The target was a protein from a protein–DNA complex, annotated with a catalytic motif and a helix-turn-helix, and the sequence used may represent just one domain. The binder was a helical miniprotein of 83 residues.

Target sequence: MKKKKKKEPPLKTNKYRGEKWFPLLGHEKMYEISDYGRLKQIRTSSGQLIKIIQKGIKLKRNGRKELIVNVVSPKTGIANYVPLRFLMEMQFFDRQYVKPIDGDYTNLKLSNLVLVKIKKRTAIAKELL

Starting binder sequence: ESLMVQYLRVAHELRLLRRKIRMKKAAGQPASEAEIRRARRLARQAERILRRMPPGVEKDQMRRVYDNLRRKVEKLAGIKLPQ

Folding the sequences together gives this model.
């Protein structure tokens, strides 16, 4: 039984055709998030302009791999490790829970995400807004 | 620019406006007349874009997400937004 191979996205400055970037809610000065499910740091906490796409760390959770990214809170300066899927839910789905259509929790393109149920977000989610 | 991207830009602006109005309300200040006019303009834009989206899962999901956002802004500002 073999899954269809998917070409992994490039790790750094490669652009995806048609990818659009939006200021990350609650972190608009430091981060942008894309409709392809990528996170970009656009400024350091000191305000220096940078443009670094966050690769993320693949961690197995509940029998599936997810991308975990480090997001620095502008209020506290403290780094939080959060699933990238969580940022997609907050940004594009008004805090509602989503699942990937293809079952791959690292494929976070907006077109691959479907609503599964409505739930309230945790305290950390509120802080990110 | 696709209809989805157009919708996402409008929805993003409305979410930023909701956050501003919420912060003002927590400080005892009502939404300004300008903020209410902007909310109405954004709501009209979102409705036009959503209605133009082709039928399908993406349209249905964004309609549900947007309707929740619209209702939250209506409650927060004490207004009705275009549908």
């Amino acid at each position: 039984m073999k899954k269809k191979k998917k070409k992994e996205p490039p790790l750094k400055t490669n652009k995806y055709r048609g990818e659009k970037w939006f200021p990350l809610l609650g972190h608009e000065k430091m981060y942008e998030i894309s409709d392809y499910g990528r996170l970009k740091q656009i400024r350091t906490s000191s305000g220096q302009l940078i443009k670094i796409i966050q690769k993320g760390i693949k961690l197995k959770r509940n029998g599936r791999k997810e991308l975990i990214v480090n997001v620095v809170s502008p209020k506290t300066g403290i780094a939080n490790y959060v699933p990238l899927r969580f940022l997609m839910e907050m940004q594009f789905f008004d805090r509602q829970y989503v699942k990937p259509i293809d079952g791959d929790y690292t494929n976070l393109k907006l077109s691959n995400l479907v609503l599964v149920k409505i739930k309230k977000r945790t305290a950390i989610a509120k802080e990110l807004l | 620019e696709s209809l989805m991207v157009q919708y996402l830009r409008v929805a993003h602006e409305l979410r930023l406006l909701r956050r501003k109005i919420r912060m003002k309300k927590a400080a005892g200040q009502p939404a300004s007349e300008a903020e209410i006019r902007r909310a109405r303009r954004l709501a009209r834009q979102a409705e036009r874009i959503l209605r133009r989206m082709p039928p399908g899962v993406e349209k249905d999901q964004m309609r549900r997400v947007y309707d929740n956002l619209r209702r939250k802004v209506e409650k927060l500002a004490g207004i009705k937004l275009p549908q």

The site combined hydrophobic side chains (Phe22, Pro23, Leu25, Phe92, Phe93, Leu110 and Leu115), exposed strand backbone and the acidic loop residues Glu28 and Asp94. The binder met it with its first and third helices. All structures and outcomes here were computed, and none was checked by experiment.

Each candidate was made from the running best, initially the starting binder, and replaced it only if predicted to be better. Mutations always refer to the binder.

## Candidate 1: H12K and R19Y

In the binder's first helix, His12 lay against the target's Pro23 and hydrogen-bonded to its Gln91, while Arg19 formed a salt bridge with its Glu28. With H12K and R19Y, the predicted hold on the target loosened greatly. The variant could not be placed reliably. Losing a ring at one position and a charge pair at the other may both have contributed.

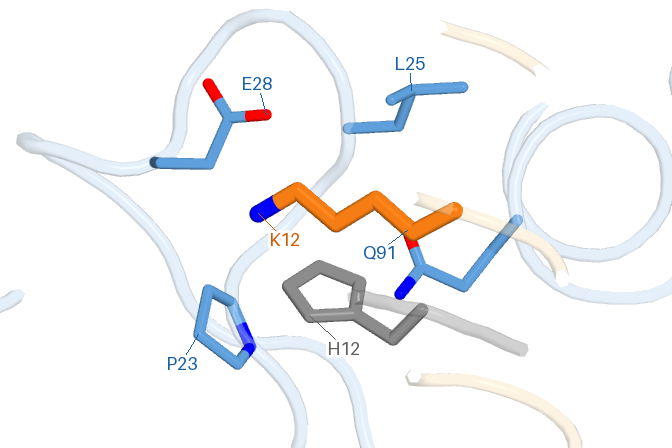
H12K near the target's Pro23, Leu25, Glu28 and Gln91, with the old side chain gray, the new one orange and target residues blue. Each close-up shows one of several predicted models, with close polar atoms joined by dashes; the description keeps to bonds found in a majority of the models.

## Candidate 2: L8V, H12D, R15Y and E58D

The binder's Leu8 nestled among the target's Phe22, Phe92 and Leu110, and His12 met Pro23 and Gln91. Arg15 touched the target's Leu25 and bonded to the Gln91 backbone, while Glu58 grazed Ser111. For this variant, expected binding was far weaker than the running best's. No dependable arrangement emerged. Shortening the leucine and putting an acid beside hydrophobic surface were plausible costs, though neither was isolated.

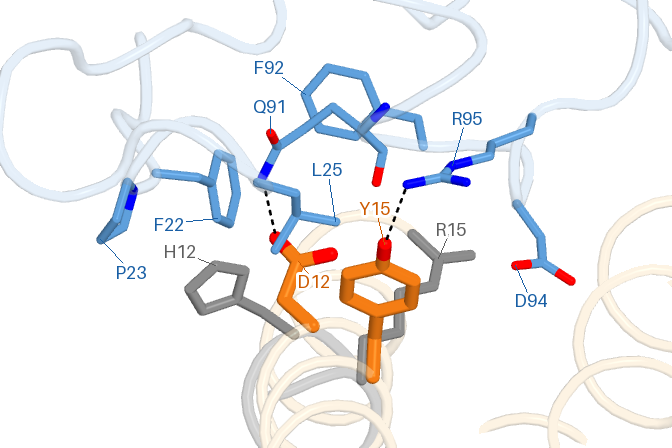
R15Y and H12D with the target's Pro23, Leu25, Gln91 and Asp94.

## Candidate 3: Q61Y and M62F

In the third helix, Gln61 hydrogen-bonded to the backbone of the target's Leu113 and Leu115 and lay along Val114 and Leu115. The binder's Met62 rested on the target's Phe93. The prediction suggested that Q61Y and M62F left affinity much lower. The binding geometry became uncertain, perhaps because rigid rings could not reproduce the fit of a slender amide and a flexible methionine.

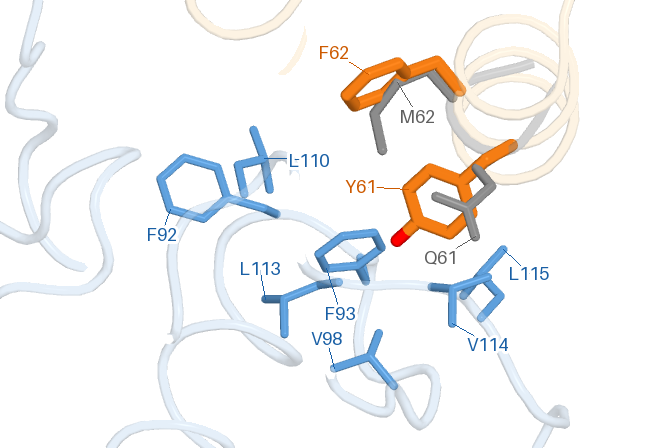
Q61Y and M62F laid onto the earlier design's pose, near the target's Phe93, Leu113, Val114 and Leu115.

## Candidate 4: Q61W

This mutation replaced only Gln61, the binder's link to the backbone of the target's Leu113 and Leu115. Q61W was expected to weaken binding. Tryptophan lay against the target's Phe93 and Leu115, but the backbone bonds disappeared and the binder's Met62 lost Phe93. A glutamine amide can both donate and accept hydrogen bonds, which suits an exposed strand, and hydrophobic bulk apparently did not make up for its loss.

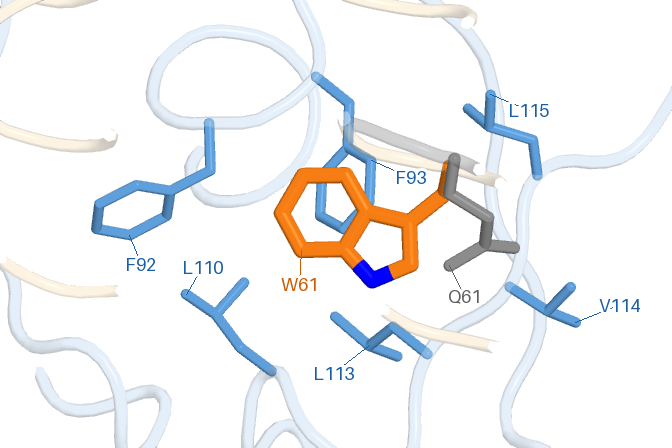
Q61W with the target's Phe93, Leu113, Val114 and Leu115.

## Candidate 5: E47R and V57R

Neither Glu47, in the binder's second helix, nor Val57, in its third, had a lasting contact with the target. Versus the running best, the variant was predicted to be the stronger binder, and it was carried forward. Arg57 lay against the target's Ile101 and hydrogen-bonded to the backbone of Ser111 and Leu113. Its reach and hydrogen-bond donors offered the likelier explanation, although Arg47, still out of contact, could have helped indirectly.

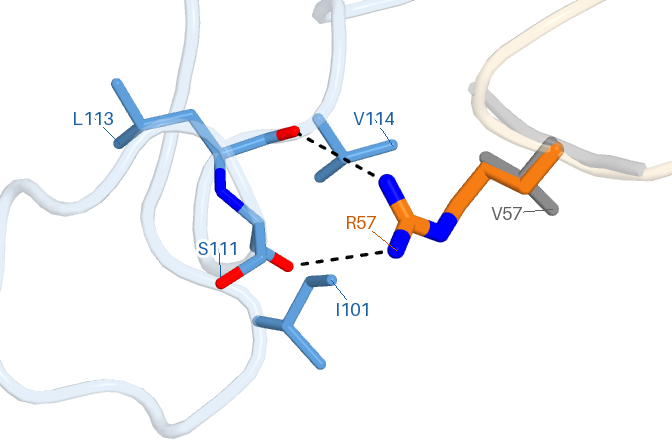
V57R with the target's Ile101, Ser111, Leu113 and Val114.

## Candidate 6: L16I, V65L, N68Y and L69E

The binder's Leu16 touched the target's Leu25, and Val65 sat against Phe93 and Leu115. Asn68 brushed the target's Asp94 and Gln96, and Leu69 just reached Asp94. The prediction flagged a possible large loss of affinity. No convincing complex formed in the model. Crowding at positions 65 and 68, or repulsion between the new glutamate and the target's Asp94, might have been responsible.

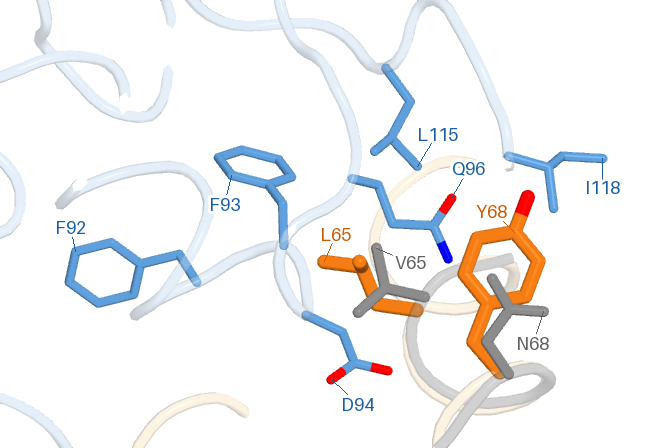
V65L and N68Y near the target's Phe93, Asp94, Gln96 and Leu115.

## Candidate 7: H12F

The binder's His12, which touched the target's Pro23 and bonded to Gln91, was changed alone. With H12F, the predicted hold tightened, and the variant became the running best. Phenylalanine gave up the hydrogen bond but covered the target's Leu25 as well as Pro23, and the binder's Arg15 gained contact with Asp94. This patch seemed to value nonpolar coverage above the polar bond.

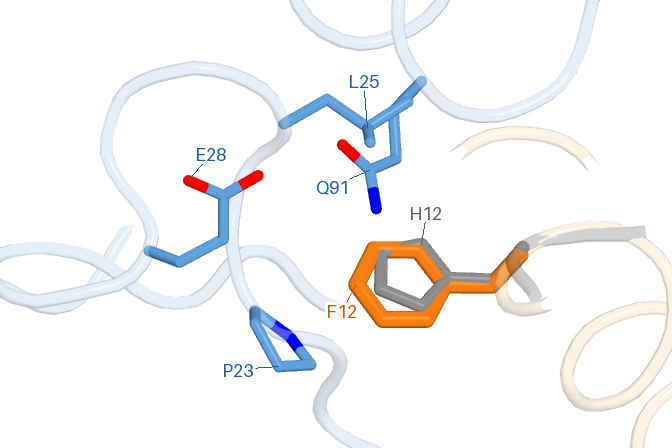
H12F with the target's Pro23, Leu25, Glu28 and Gln91.

## Candidate 8: L3P, V5T, L69N and V73I

The binder's Val5 lay against the target's Lys20 and Leu69 skimmed Asp94, while Leu3 and Val73 had no regular partner. For this variant, expected binding was stronger than the running best's, and all four mutations were kept. Thr5 and Asn69 made much the same contacts as their predecessors, and Pro3 and Ile73 stayed clear. The binder's Arg57 lost the target's Val114, and Val65 lost Leu115. The contacts did not explain the gain.

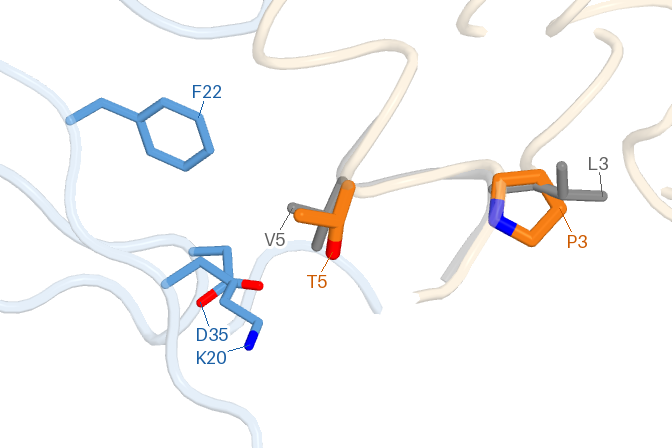
V5T and L3P with the target's Lys20, Phe22 and Asp35.

## Candidate 9: T5E and R15K

The binder's Thr5 touched the target's Lys20. Arg15 now lay against the target's Leu25 and Asp94, forming a salt bridge with Asp94 and a hydrogen bond to the Met90 backbone. In the model, T5E and R15K seemed to leave affinity lower. Glu5 kept Lys20 but approached the target's like-charged Asp35. Lys15 bonded to the Gln91 backbone instead and lacked the salt bridge, and the binder's Leu16 lost Leu25. Either electrostatic change could have been costly.

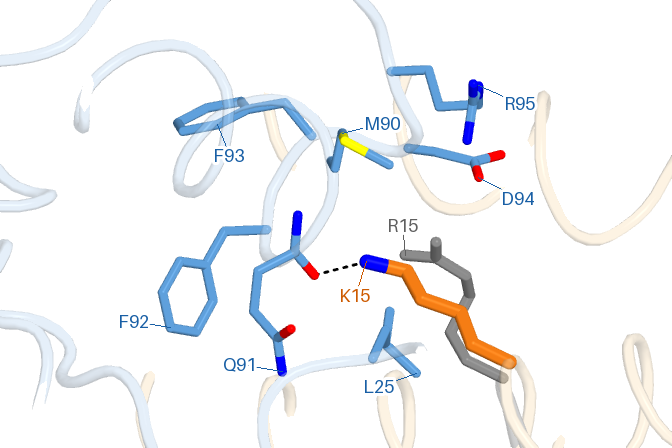
R15K with the target's Leu25, Met90, Gln91 and Asp94.

## Candidate 10: L8M, F12K, L16R and R64M

The binder's Leu8 met the target's Phe22, Phe92 and Leu110, Phe12 covered Pro23 and Leu25, Leu16 touched Leu25, and Arg64 lay on Leu115. These mutations were expected to weaken binding greatly. The binder shifted: Met8 lost Leu110, Lys12 lost Pro23, and Arg16 had no steady partner, though Met64 kept Leu115. A new salt bridge from Lys12 to the target's Glu28 apparently could not offset the disrupted hydrophobic face.

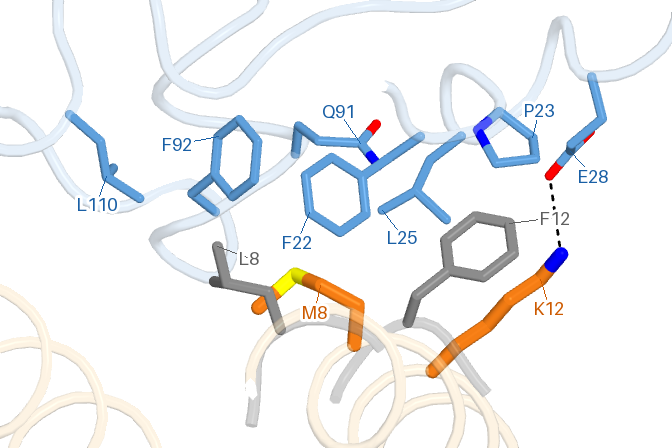
L8M and F12K with the target's Phe22, Pro23, Leu25, Glu28, Phe92 and Leu110.

## Candidate 11: V65R

Val65, in the binder's third helix, rested against the target's Phe93. Versus the running best, the V65R variant was predicted to be a far weaker binder. Its position on the target could not be established. Despite the target's acidic Asp94 nearby, a long, charged side chain probably fitted poorly where a compact hydrophobic one had been.

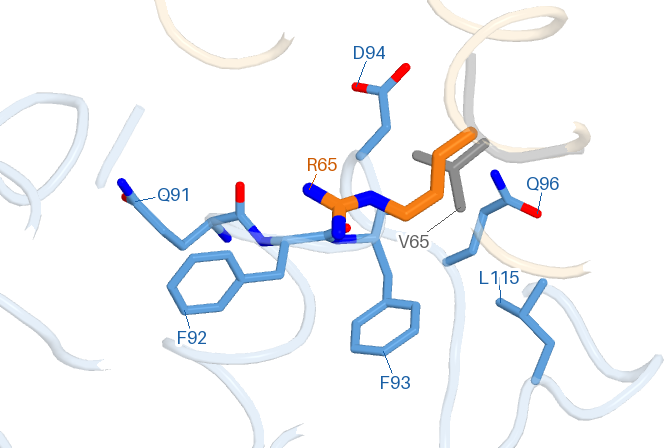
V65R laid onto the earlier design's pose, near the target's Phe92, Phe93, Asp94 and Leu115.

## Candidate 12: L8E, R9E, F12Y and R57H

The binder's Leu8 and Phe12 covered the hydrophobic surface around the target's Phe22 and Pro23, and Arg9 brushed Phe22. Arg57 touched the target's Ile101 and bonded to the Ser111 and Leu113 backbone. The prediction flagged a possible steep drop in affinity. No reliable binding mode was found. Burying a glutamate at position 8 and shortening residue 57 were likely penalties, so tyrosine at 12 could not be judged separately.

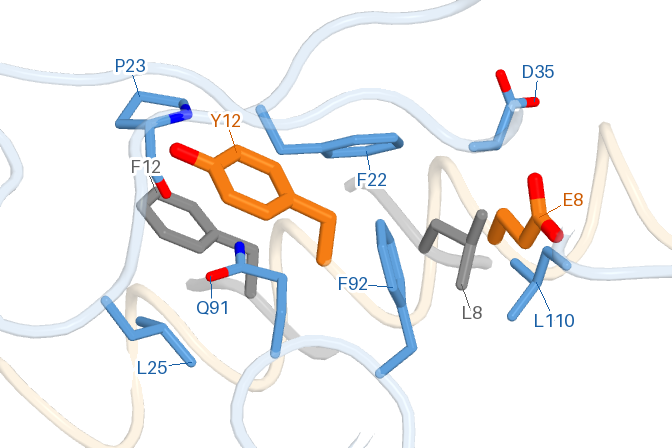
F12Y and L8E with the target's Phe22, Pro23, Leu25, Phe92 and Leu110.

## Candidate 13: F12N and V65L

The binder's Phe12 lay over the target's Pro23 and Leu25, and Val65 against Phe93. With F12N and V65L, the predicted hold loosened. Asn12 only grazed the target's Leu25 and Gln91. Leu65 reached Leu115 as well as Phe93, but the binder's Arg57 lost Ile101 and Gln61 lost its bond to Leu113. Reduced coverage at 12 or a nudge to the third helix could have accounted for the result.

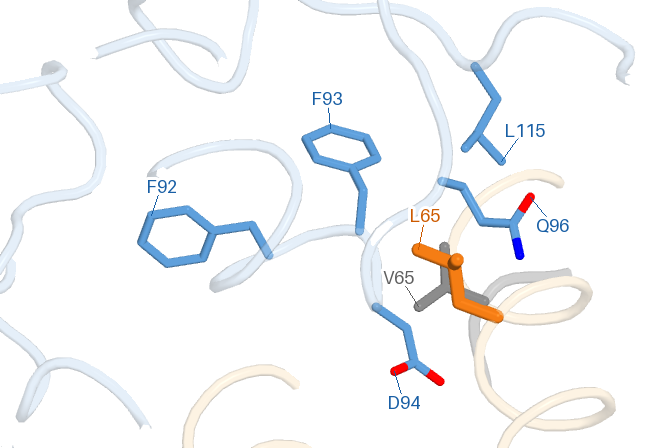
V65L with the target's Phe92, Phe93, Asp94 and Leu115.

## Candidate 14: L8H, R9N, L16R and R19V

The binder's Leu8 sat among the target's Phe22, Phe92 and Leu110, Arg9 skimmed Phe22, Leu16 touched Leu25, and Arg19 paired with Glu28. For this variant, expected binding was weaker than the running best's. His8 kept the leucine's partners, Asn9 settled against Phe22, and Arg16 took over Glu28 as Val19 fell out of contact. The binder's Arg57 lost Ile101, and Lys72 lost its salt bridge to Asp94. Those losses, or added polarity on hydrophobic surface, may have mattered.

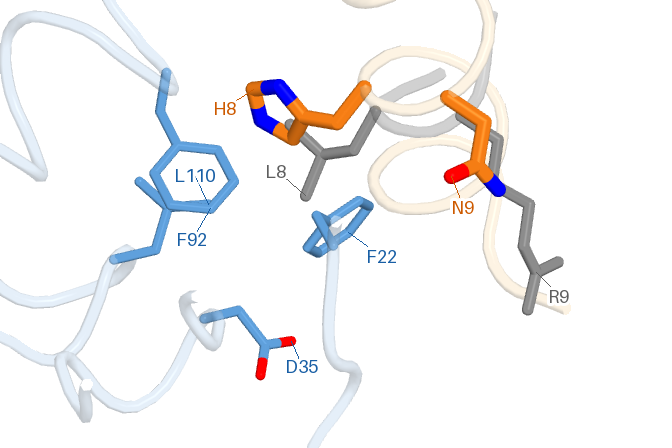
L8H and R9N with the target's Phe22, Asp35, Phe92 and Leu110.

## Candidate 15: M62V

The binder's Met62 lay against the target's Phe93. In the model, M62V seemed to leave affinity about where it was, so methionine stayed. Valine made no lasting contact and the binder's Arg57 lost its backbone bonds, but Gln61 gained the target's Phe93 and Phe12 gained Phe22. These adjustments may have balanced out.

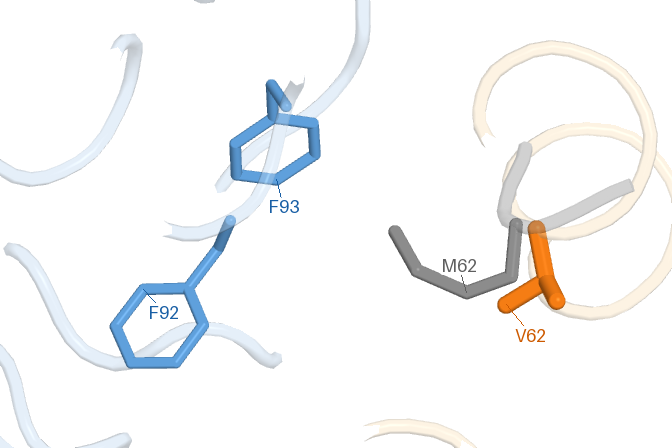
M62V with the target's Phe92 and Phe93.

## Candidate 16: F12L

The binder's Phe12 spanned the target's Pro23 and Leu25. F12L was expected to leave binding essentially as it was, and phenylalanine was retained. Leucine kept these partners and added the target's Phe22, while the binder's Arg57 regained Val114. The position appeared to need hydrophobic bulk, with aromaticity optional.

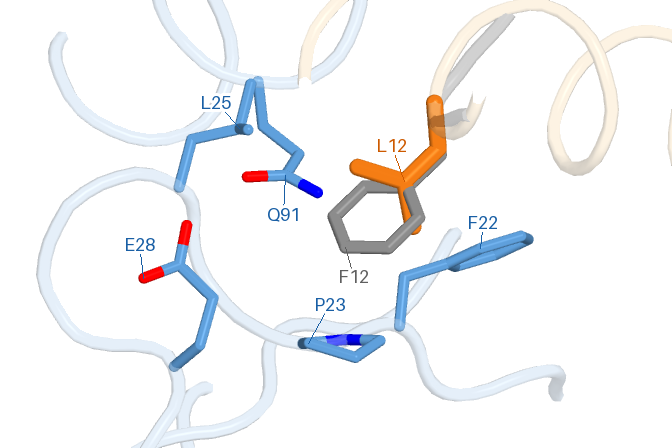
F12L with the target's Phe22, Pro23 and Leu25.

## Candidate 17: F12E

Here the binder's Phe12, lying over the target's Pro23 and Leu25, became glutamate. Versus the running best, the F12E variant was predicted to be the weaker binder. Glu12 still touched the same residues, so contact alone did not explain the loss. The likely cost was drawing a carboxylate out of water onto nonpolar surface, near the target's acidic Glu28.

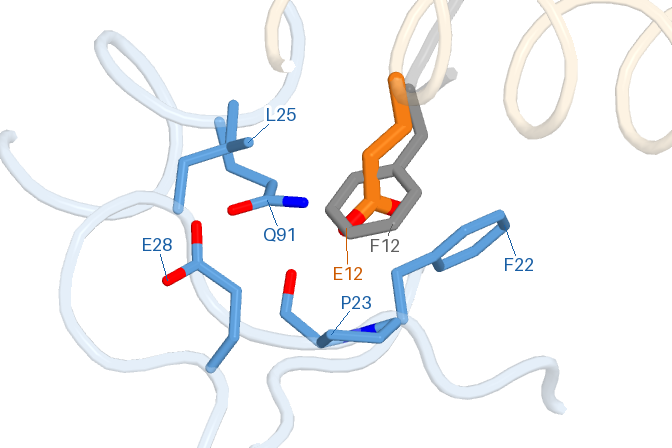
F12E with the target's Pro23, Leu25, Glu28 and Gln91.

## What the target favored

The best design was candidate 8, carrying L3P, V5T, H12F, E47R, V57R, L69N and V73I. It was predicted to bind far better than the starting binder, through a confidently modelled interface.

Final binder sequence: ESPMTQYLRVAFELRLLRRKIRMKKAAGQPASEAEIRRARRLARQARRILRRMPPGREKDQMRRVYDNNRRKIEKLAGIKLPQ

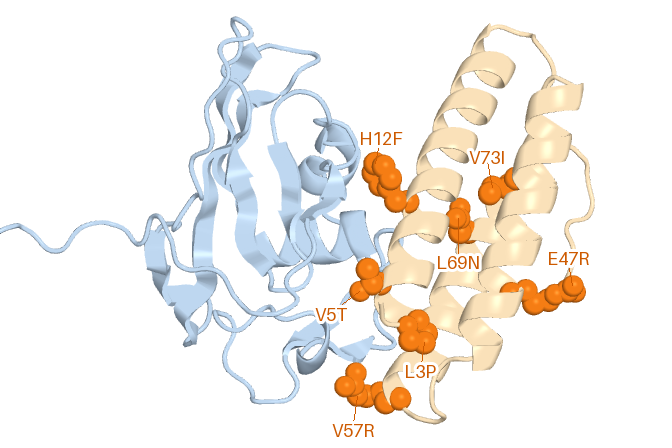
The final complex, with the target pale blue, the binder pale orange and side chains that differ from the start as orange spheres.

On the binder's first helix, the predictions favored a hydrophobic stripe: Leu8 among the target's Phe22, Phe92 and Leu110, phenylalanine or leucine at 12 over Pro23 and Leu25, and Leu16 beside Leu25. The evidence was clearest at 12, since 8 and 16 changed only alongside other positions. Basic residues bordered the stripe, with the binder's Arg15, Arg18 and Lys72 pairing with the target's Asp94, and Arg19 with its Glu28.

On the third helix, they favored side chains able to hydrogen-bond to the target's backbone from Ser111 to Leu115, namely glutamine at 61 and probably arginine at 57. A compact valine at 65 suited the target's Phe93, while position 62 tolerated methionine or valine. The predictions argued against charge at 12 or 65, bulky rings at 61 and, less certainly, polar residues at 8 or 16 and acids near the target's own acidic side chains.